The target is the addiction module toxin RelE from Pseudomonadota.

Target sequence: MADDRLNADADENVSRAFKTAVFARSARKARIRDSELCEALREVMAGQADDLGGGVFKKRLNKNMHRSMILAKGGRYWIYEYLFAKKDRDNIDDDELRDFKLLAKGYASLAKEQIDKLVSDKDLLEICDGDKA

Starting nanobody, numbered sequentially rather than by an antibody scheme: QVQLQESGGGLVQPGGSLRLSCAASGSIDSFYYVGWYRQTPGNQRELVATIFFSNDIYYADSLKGRFTISRENAENTVYLQMNSLKPEDTAIYYCKYFAQDRGPRLKKYWGQGTQVTVSS

This is the structural model for those sequences.
């Protein structure tokens, strides 16, 4: 019984991962499952991604269509922001990169209660929390 | 097509106040952030204040305490309340939305700008 209190508090130190509602719509249309996003995130965390600075990462999803994903890391939060295919554009531009860096900065300032409210309101969808890694 | 219209600029004495408005025509159902930028001659636009889709707010450090950003969801309008204005606040002020529409493209919507002049 006392042991459960230590496990509950450990959540404050664990990285959490999310999709924006916008990203979730794009991923659904592209038939990209959360399991694929969680695998890709583990690769990003291991350094297998383009580090664009300011907490912004580009990860190529090399399944079928040469798709790329933009992730923002703010503190311990990882957010999938934007999905694009090479057929639509080669890369984000410098202005868009600055915008995503601003978003990453914003995520770094969020308290746990603020992020939990975004999940409750469905502005963010939490992923990878059920992975029994 | 979304268009942004800034208003509320003008000439004001040092120590005065202005309230800028940014009204969006059209629907912006999903956005990453909306904010205010300003630009002086010969310089790049600089960020003044941002309100994120999370309702979290960021202010540029040099402006903290004098400016307040707010958003009226029902009207698709963002405000910048500017108090204790100084001559160095003279600039063109621009409203920006960063968003993604229903397609695969990121959208950056900019207003035409509103002039703020602080002079005695």
């Amino acid at each position: 019984m006392a042991d459960d209190r230590l496990n509950a508090d450990a959540d404050e130190n664990v990285s959490r991962a999310f999709k924006t509602a916008v990203f979730a719509r794009s991923a659904r249309k592209a038939r990209i499952r959360d399991s694929e996003l969680c695998e890709a995130l583990r690769e990003v965390m291991a350094g297998q991604a383009d580090d664009l600075g300011g907490g912004v990462f580009k990860k190529r999803l090399n399944k079928n269509m040469h798709r790329s994903m933009i992730l923002a890391k703010g503190g311990r939060y990882w957010i999938y922001e934007y999905l694009f295919a090479k057929k639509d554009r080669d890369n984000i531009d410098d202005d868009e990169l600055r915008d995503f860096k601003l978003l990453a900065k914003g995520y770094a300032s969020l308290a746990k209660e603020q992020i939990d409210k975004l999940v409750s309101d469905k502005d963010l969808l939490e992923i990878c929390d059920g992975d029994k890694a | 097509q979304v268009q942004l219209q800034e208003s509320g600029g003008g000439l004001v004495q040092p120590g005065g106040s202005l309230r800028l408005s940014c009204a969006a025509s059209g629907s912006i159902d999903s956005f990453y952030y909306v904010g205010w930028y300003r630009q002086t001659p010969g310089n790049q636009r600089e960020l003044v204040a941002t309100i994120f889709f999370s309702n979290d707010i960021y202010y540029a450090d040099s402006l903290k305490g004098r400016f307040t950003i707010s958003r009226e969801n029902a009207e698709n309008t963002v405000y910048l309340q500017m108090n204790s204005l100084k001559p160095e606040d003279t600039a063109i002020y621009y409203c920006k939305y960063f968003a993604q529409d229903r397609g695969p493209r990121l959208k950056k919507y900019w207003g035409q700008g509103t002039q703020v002049t602080v002079s005695s």

All structures and effects on binding described here were computed, not measured.

Trial 1 made the substitution Q100Y in the binder's CDR3, where the glutamine lay against target V22 and Y82. The change was predicted to weaken binding relative to the starting design. The nanobody shifted, and the tyrosine met target T20, Y107 and D123, forming a hydrogen bond to Y107. Meanwhile, binder Y32 lost its hydrogen bond to the target's E81 backbone and its packing on F100 and L103. Accommodating the ring may have cost more in CDR1 than it gained.

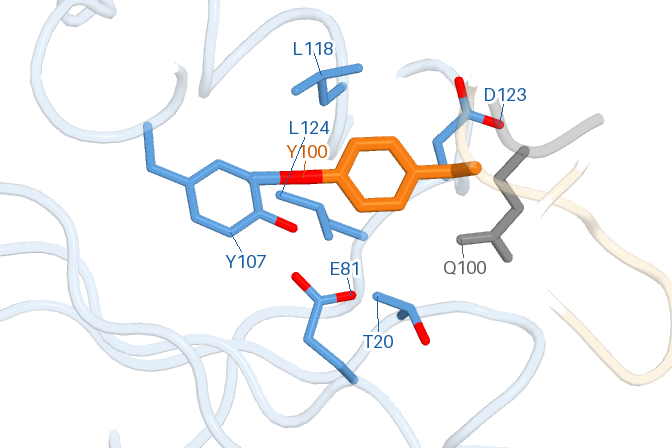
Q100Y near target T20, E81, Y107 and D123, with the old binder overlaid on the new pose, the old side chain gray, the new one orange and target residues blue. In every panel, a dashed line is a polar contact in that particular model; the text goes by what most predictions agree on, which may be fewer bonds.

Trial 2 tested L106Q, replacing a CDR3 leucine that rested on target Y82, E96 and F100. Predicted affinity decreased. In an altered pose, the glutamine only grazed target V22, while binder Y32 lost its backbone hydrogen bond and binder F53 left target Y107 and L124. A polar amide was probably a poor replacement for leucine beside two aromatic rings.

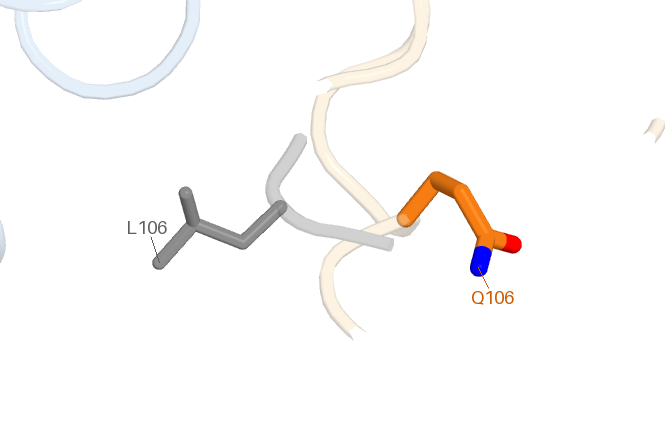
L106Q, with the old binder overlaid on the new pose and no target residue near enough to draw.

Trial 3 combined Y58K+L106S. Binder Y58, in CDR2, packed against and hydrogen-bonded to target K105, while the leucine covered the target's Y82 and F100 patch. The pair was computed to be strongly unfavorable. No reliable pose emerged, so contacts could not explain the result. Lysine might be repelled by target K105, and serine offers little nonpolar surface, but their effects were not separated.

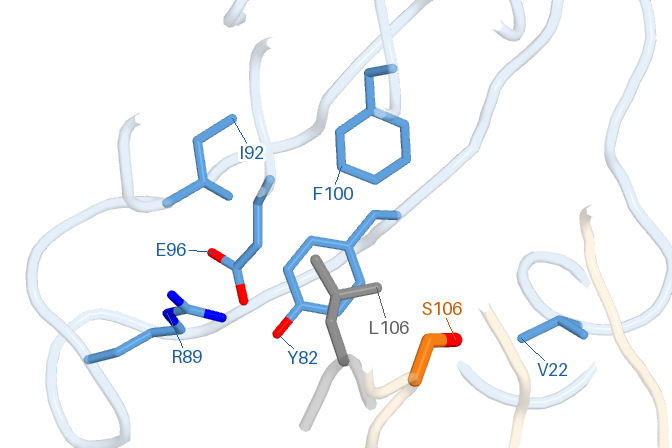
L106S overlaid on the earlier design's pose, near target Y82, I92, E96 and F100.

Trial 4 introduced F98Q at a CDR3 phenylalanine that contacted target D99, F100 and L103. This variant was predicted to bind much more weakly, and its placement on the target was uncertain. Since only one residue changed, the result suggested that the ring's broad hydrophobic surface was an important support for the interface.

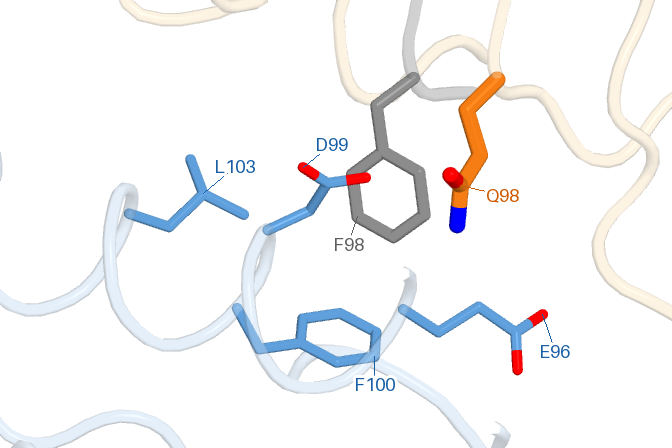
F98Q beside target E96, D99, F100 and L103.

Trial 5 made F53M in CDR2, where the ring sat against target Y107, D123 and L124. The predicted effect was negative. Methionine made only glancing contact with target L118 and D123, and gains elsewhere, including a salt bridge from binder K108 to target D95, did not compensate. Hydrophobicity alone seemed insufficient here, perhaps because a flexible chain fills the site less well than a flat ring.

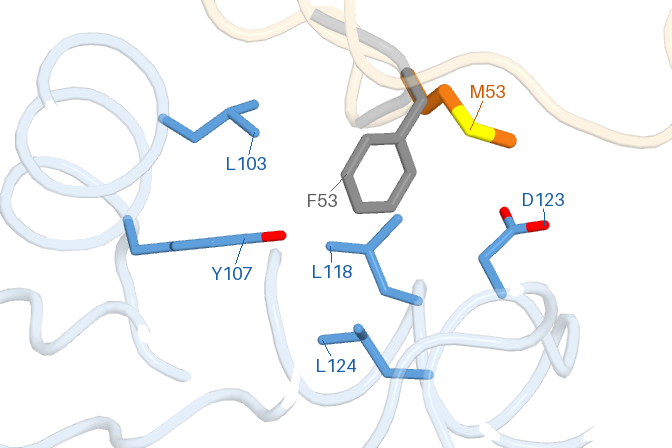
F53M among target L103, Y107, L118, D123 and L124.

Trial 6 returned to the binder leucine on target Y82, E96 and F100 with L106Y. The substitution was predicted to weaken binding. There was no dependable pose from which to read new contacts. Aromatic neighbors do not guarantee room for another ring, and tyrosine may have been too bulky for this site.

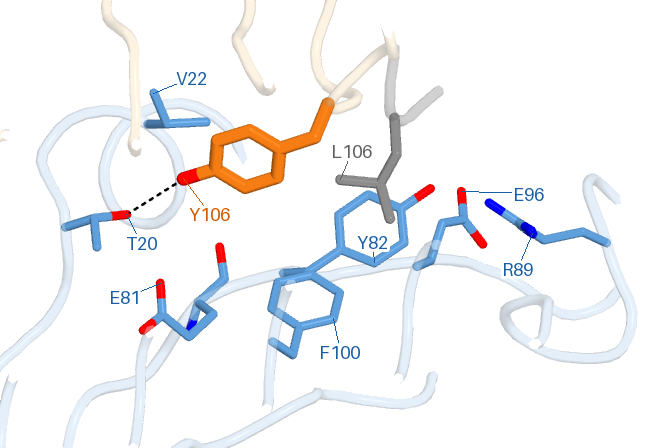
L106Y with target V22, E81, Y82, E96 and F100.

Trial 7 changed two CDR3 residues through P104F+L106F. The proline touched target D88 and made a backbone hydrogen bond to target Y82, next to the leucine's contacts with Y82, E96 and F100. Predicted affinity decreased, and the binding geometry was left unresolved. Two added rings might have crowded or reshaped the loop, although neither could be blamed individually.

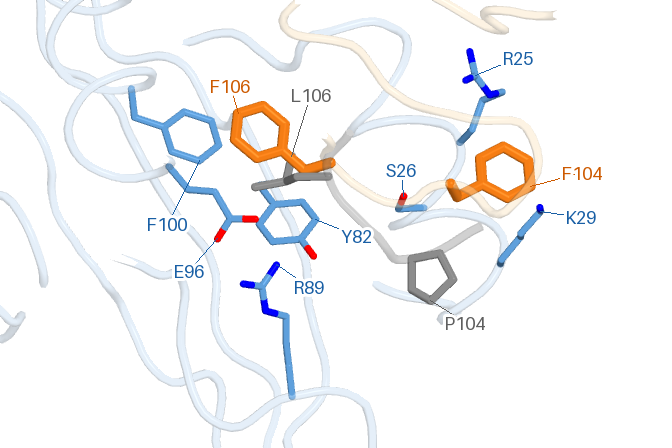
P104F+L106F overlaid on the earlier design's pose, near target R25, S26, Y82 and F100.

Trial 8 tested L106I, exchanging the leucine against target Y82, E96 and F100 for its isomer. This was computed to be unfavorable. Isoleucine kept Y82 and F100 but lost E96, and binder Y33, D56 and F98 each gave up some packing. Because size and hydrophobicity were essentially unchanged, the position of the side chain's branch probably mattered. The starting sequence remained the best design so far.

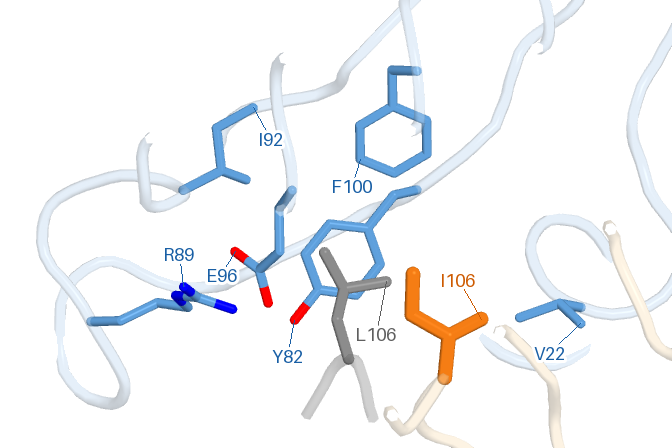
L106I beside target Y82, R89, I92, E96 and F100.

Trial 9 made D56N in CDR2, where the aspartate hydrogen-bonded to target S109 and leaned on L110. Predicted affinity increased greatly, and the variant became the best design so far. Asparagine preserved both contacts and added a hydrogen bond to the backbone of target G106. Its amide can donate a hydrogen bond to a backbone carbonyl, which a charged aspartate cannot do. Removing a charge beside the target's nonpolar L110 may also have made this position easier to bury.

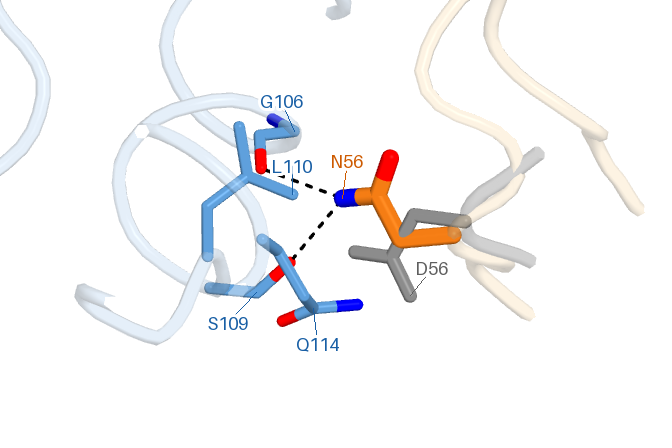
D56N with target G106, S109, L110 and Q114.

Trial 10 added L106P to the D56N design, whose leucine still lay on target Y82, E96 and F100. The variant was predicted to bind more weakly. Proline retained Y82 and F100 but not E96, binder N56 lost its bond to target G106, and binder R105 approached the like-charged target R89. Proline's constrained backbone may have rearranged the loop, with effects reaching across the interface.

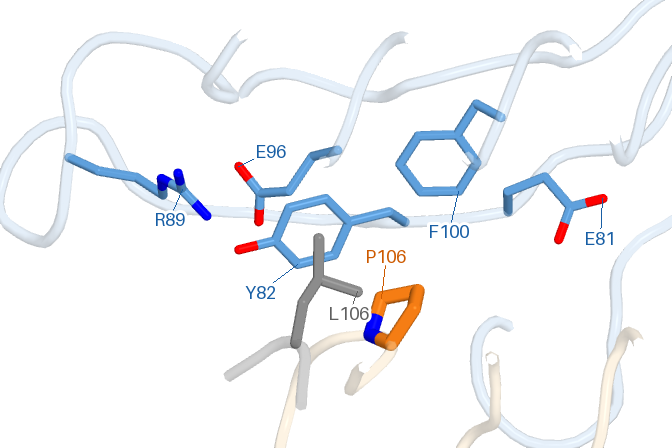
L106P near target E81, Y82, R89, E96 and F100.

Trial 11 tested Y58W at a CDR2 tyrosine that, in the best design so far, rested on target L102. The predicted effect was negative. Tryptophan found no consistent contact with the target. Its larger ring system perhaps could not adopt the tyrosine's orientation, so the extra surface went unused.

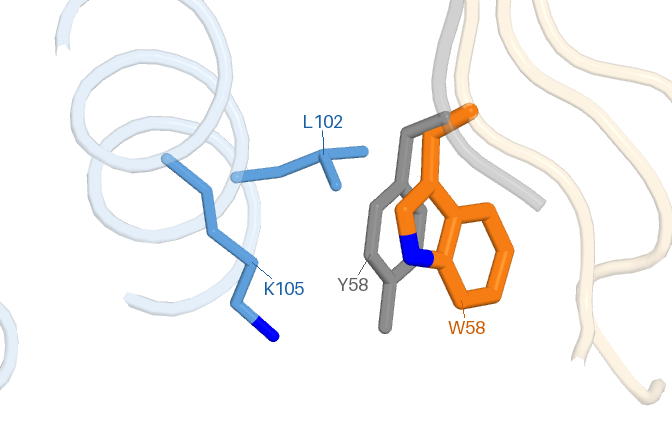
Y58W beside target L102 and K105.

Trial 12 introduced Y33F in CDR1, where the tyrosine packed against target D99 and L102 and hydrogen-bonded to D99. The substitution was predicted to strengthen binding and joined D56N in the best design so far. Phenylalanine kept both packing contacts without the hydrogen bond. Elsewhere, target L103 gained contact with binder F53 and lost it with binder F98. The hydroxyl may have contributed too little to repay its removal from water, a reminder that a modelled hydrogen bond is not always a net benefit.

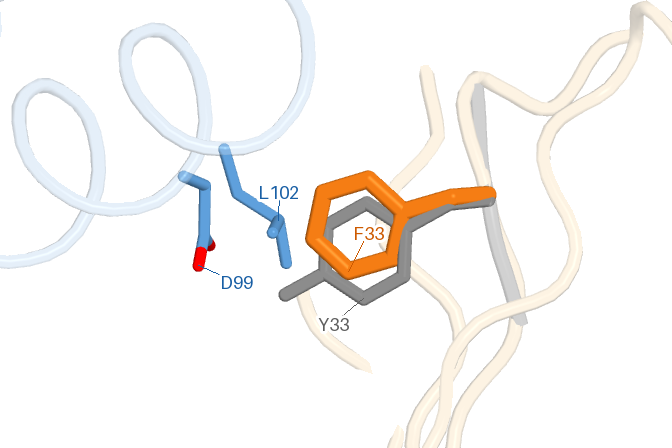
Y33F with target D99 and L102.

Trial 13 paired S54V+F98R. The CDR2 serine touched target L110 and L118, and the CDR3 phenylalanine touched target D99 and F100. Predicted affinity decreased sharply. Arginine formed salt bridges with target D95 and D99, but the nanobody moved, valine only brushed target D123, and binder Y32, T50 and F52 lost packing on target L102 or L103. The new charge pairs apparently could not make up for the lost nonpolar contacts, though either substitution could have driven the shift.

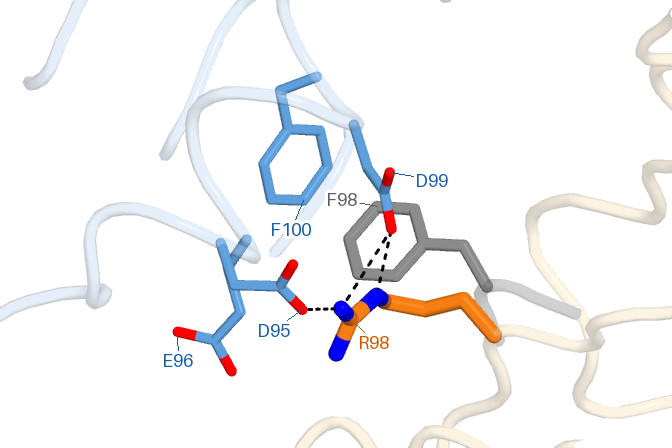
F98R among target D95, E96, D99 and F100.

Trial 14 made F33V+K96N. Binder F33 lay against target D99 and L102, and binder K96, in CDR3, formed a salt bridge with the same aspartate. The combination was computed to be highly unfavorable. The pose changed, leaving valine scarcely in reach of D99 and asparagine without a stable partner, while binder L47 and T50 came away from target L102. Shortening both side chains and removing the charge likely loosened the hold on this target helix.

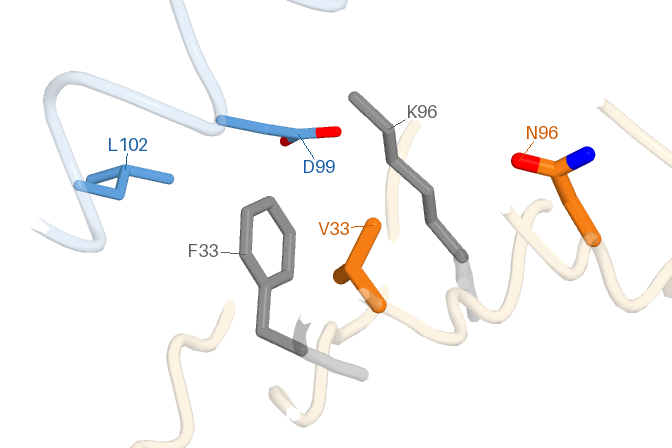
F33V+K96N near target D99 and L102.

Trial 15 added a hydroxyl to each of two binder rings with F33Y+F98Y. Both phenylalanines contacted target D99, with the first also on L102 and the second on F100. The variant was predicted to bind far more weakly, and it yielded no trustworthy pose. F33Y undid the gain of trial 12, and a hydroxyl at binder position 98 may have added a steric or desolvation cost, although F98Y was not tested alone.

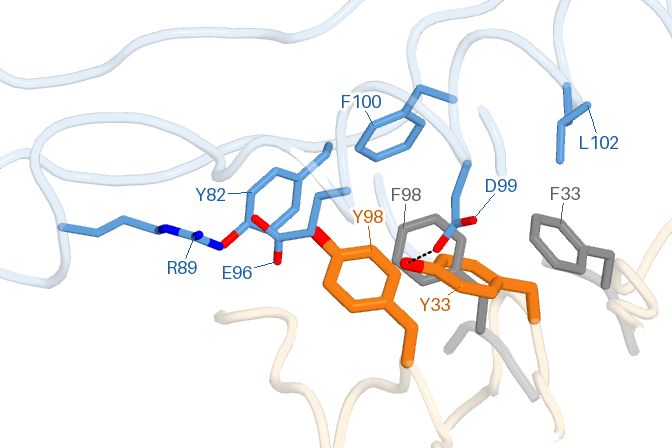
F33Y+F98Y with target Y82, E96, D99, F100 and L102.

Trial 16 tested P104G+K108S in CDR3. The proline touched target D88 and hydrogen-bonded through its backbone to target Y82, while the lysine formed salt bridges with target D93 and D95. The predicted effect was positive, and both substitutions were carried into the best design so far. Glycine only skimmed target Y82, as serine did target D99. However, binder Y32 gained packing on target E81, and binder Q100 gained a hydrogen bond to that residue's backbone. The loop may have settled more comfortably, and exposed salt bridges often contribute little, but the gain could not be assigned to either substitution.

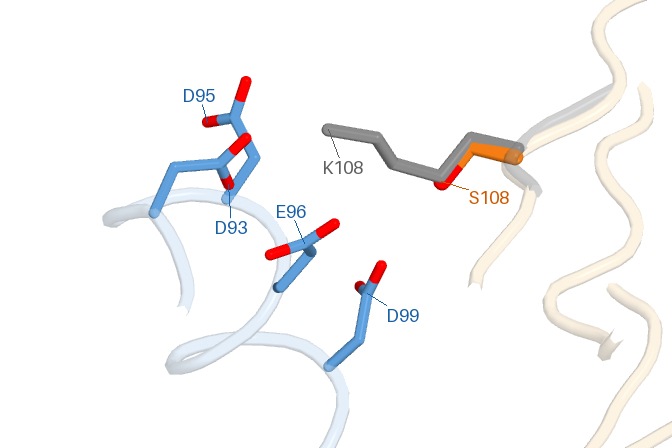
K108S beside target D93, D95, E96 and D99.

Trial 17 combined F98L+L106R. The phenylalanine now packed against target E96, D99 and F100, and the leucine against target Y82, E96 and F100. The pair was predicted to weaken binding greatly. Binder L98 kept only the D99 contact. The arginine touched target F100 and engaged target E81 through a salt bridge and a backbone hydrogen bond, but binder Y32 lost its own contacts with E81. Arginine may have displaced Y32 while the smaller residue at 98 covered less of the target.

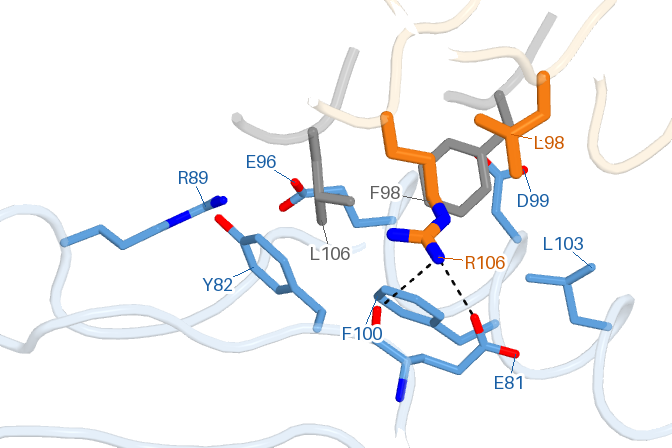
F98L+L106R among target E81, Y82, E96, D99 and F100.

The best design overall came from trial 16. It carried Y33F+D56N+P104G+K108S and was predicted to bind far more tightly than the starting nanobody, with a confidently modelled interface.

Final sequence: QVQLQESGGGLVQPGGSLRLSCAASGSIDSFYFVGWYRQTPGNQRELVATIFFSNNIYYADSLKGRFTISRENAENTVYLQMNSLKPEDTAIYYCKYFAQDRGGRLKSYWGQGTQVTVSS

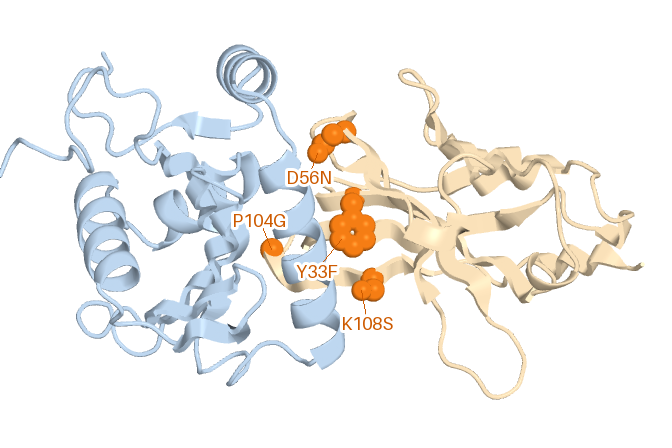
The whole final complex, with the target pale blue, the binder pale orange and side chains that differ from the start as orange spheres.

Against RelE, the predictions favored a closely fitted nonpolar surface along the target helix bearing D99, F100, L102, L103 and Y107. On the binder, this meant phenylalanine at 33, 53 and 98, together with leucine at 106 against target Y82, E96 and F100. Tyrosine was preferred to tryptophan at 58. Binder Y32 and F52 also carried the modelled interface, though neither was varied.

The favored polar contacts were a neutral asparagine at binder 56, bonding to target G106 and S109, and hydrogen bonds from binder Y32 and Q100 to the target's E81 backbone. Binder K96 remained paired with target D99, and small residues at binder 104 and 108 were favored together, although these three positions were only tested in double substitutions. The predictions argued against changing the shape or polarity of binder L106, replacing the rings at 53 and 98, and adding salt bridges at the expense of existing packing.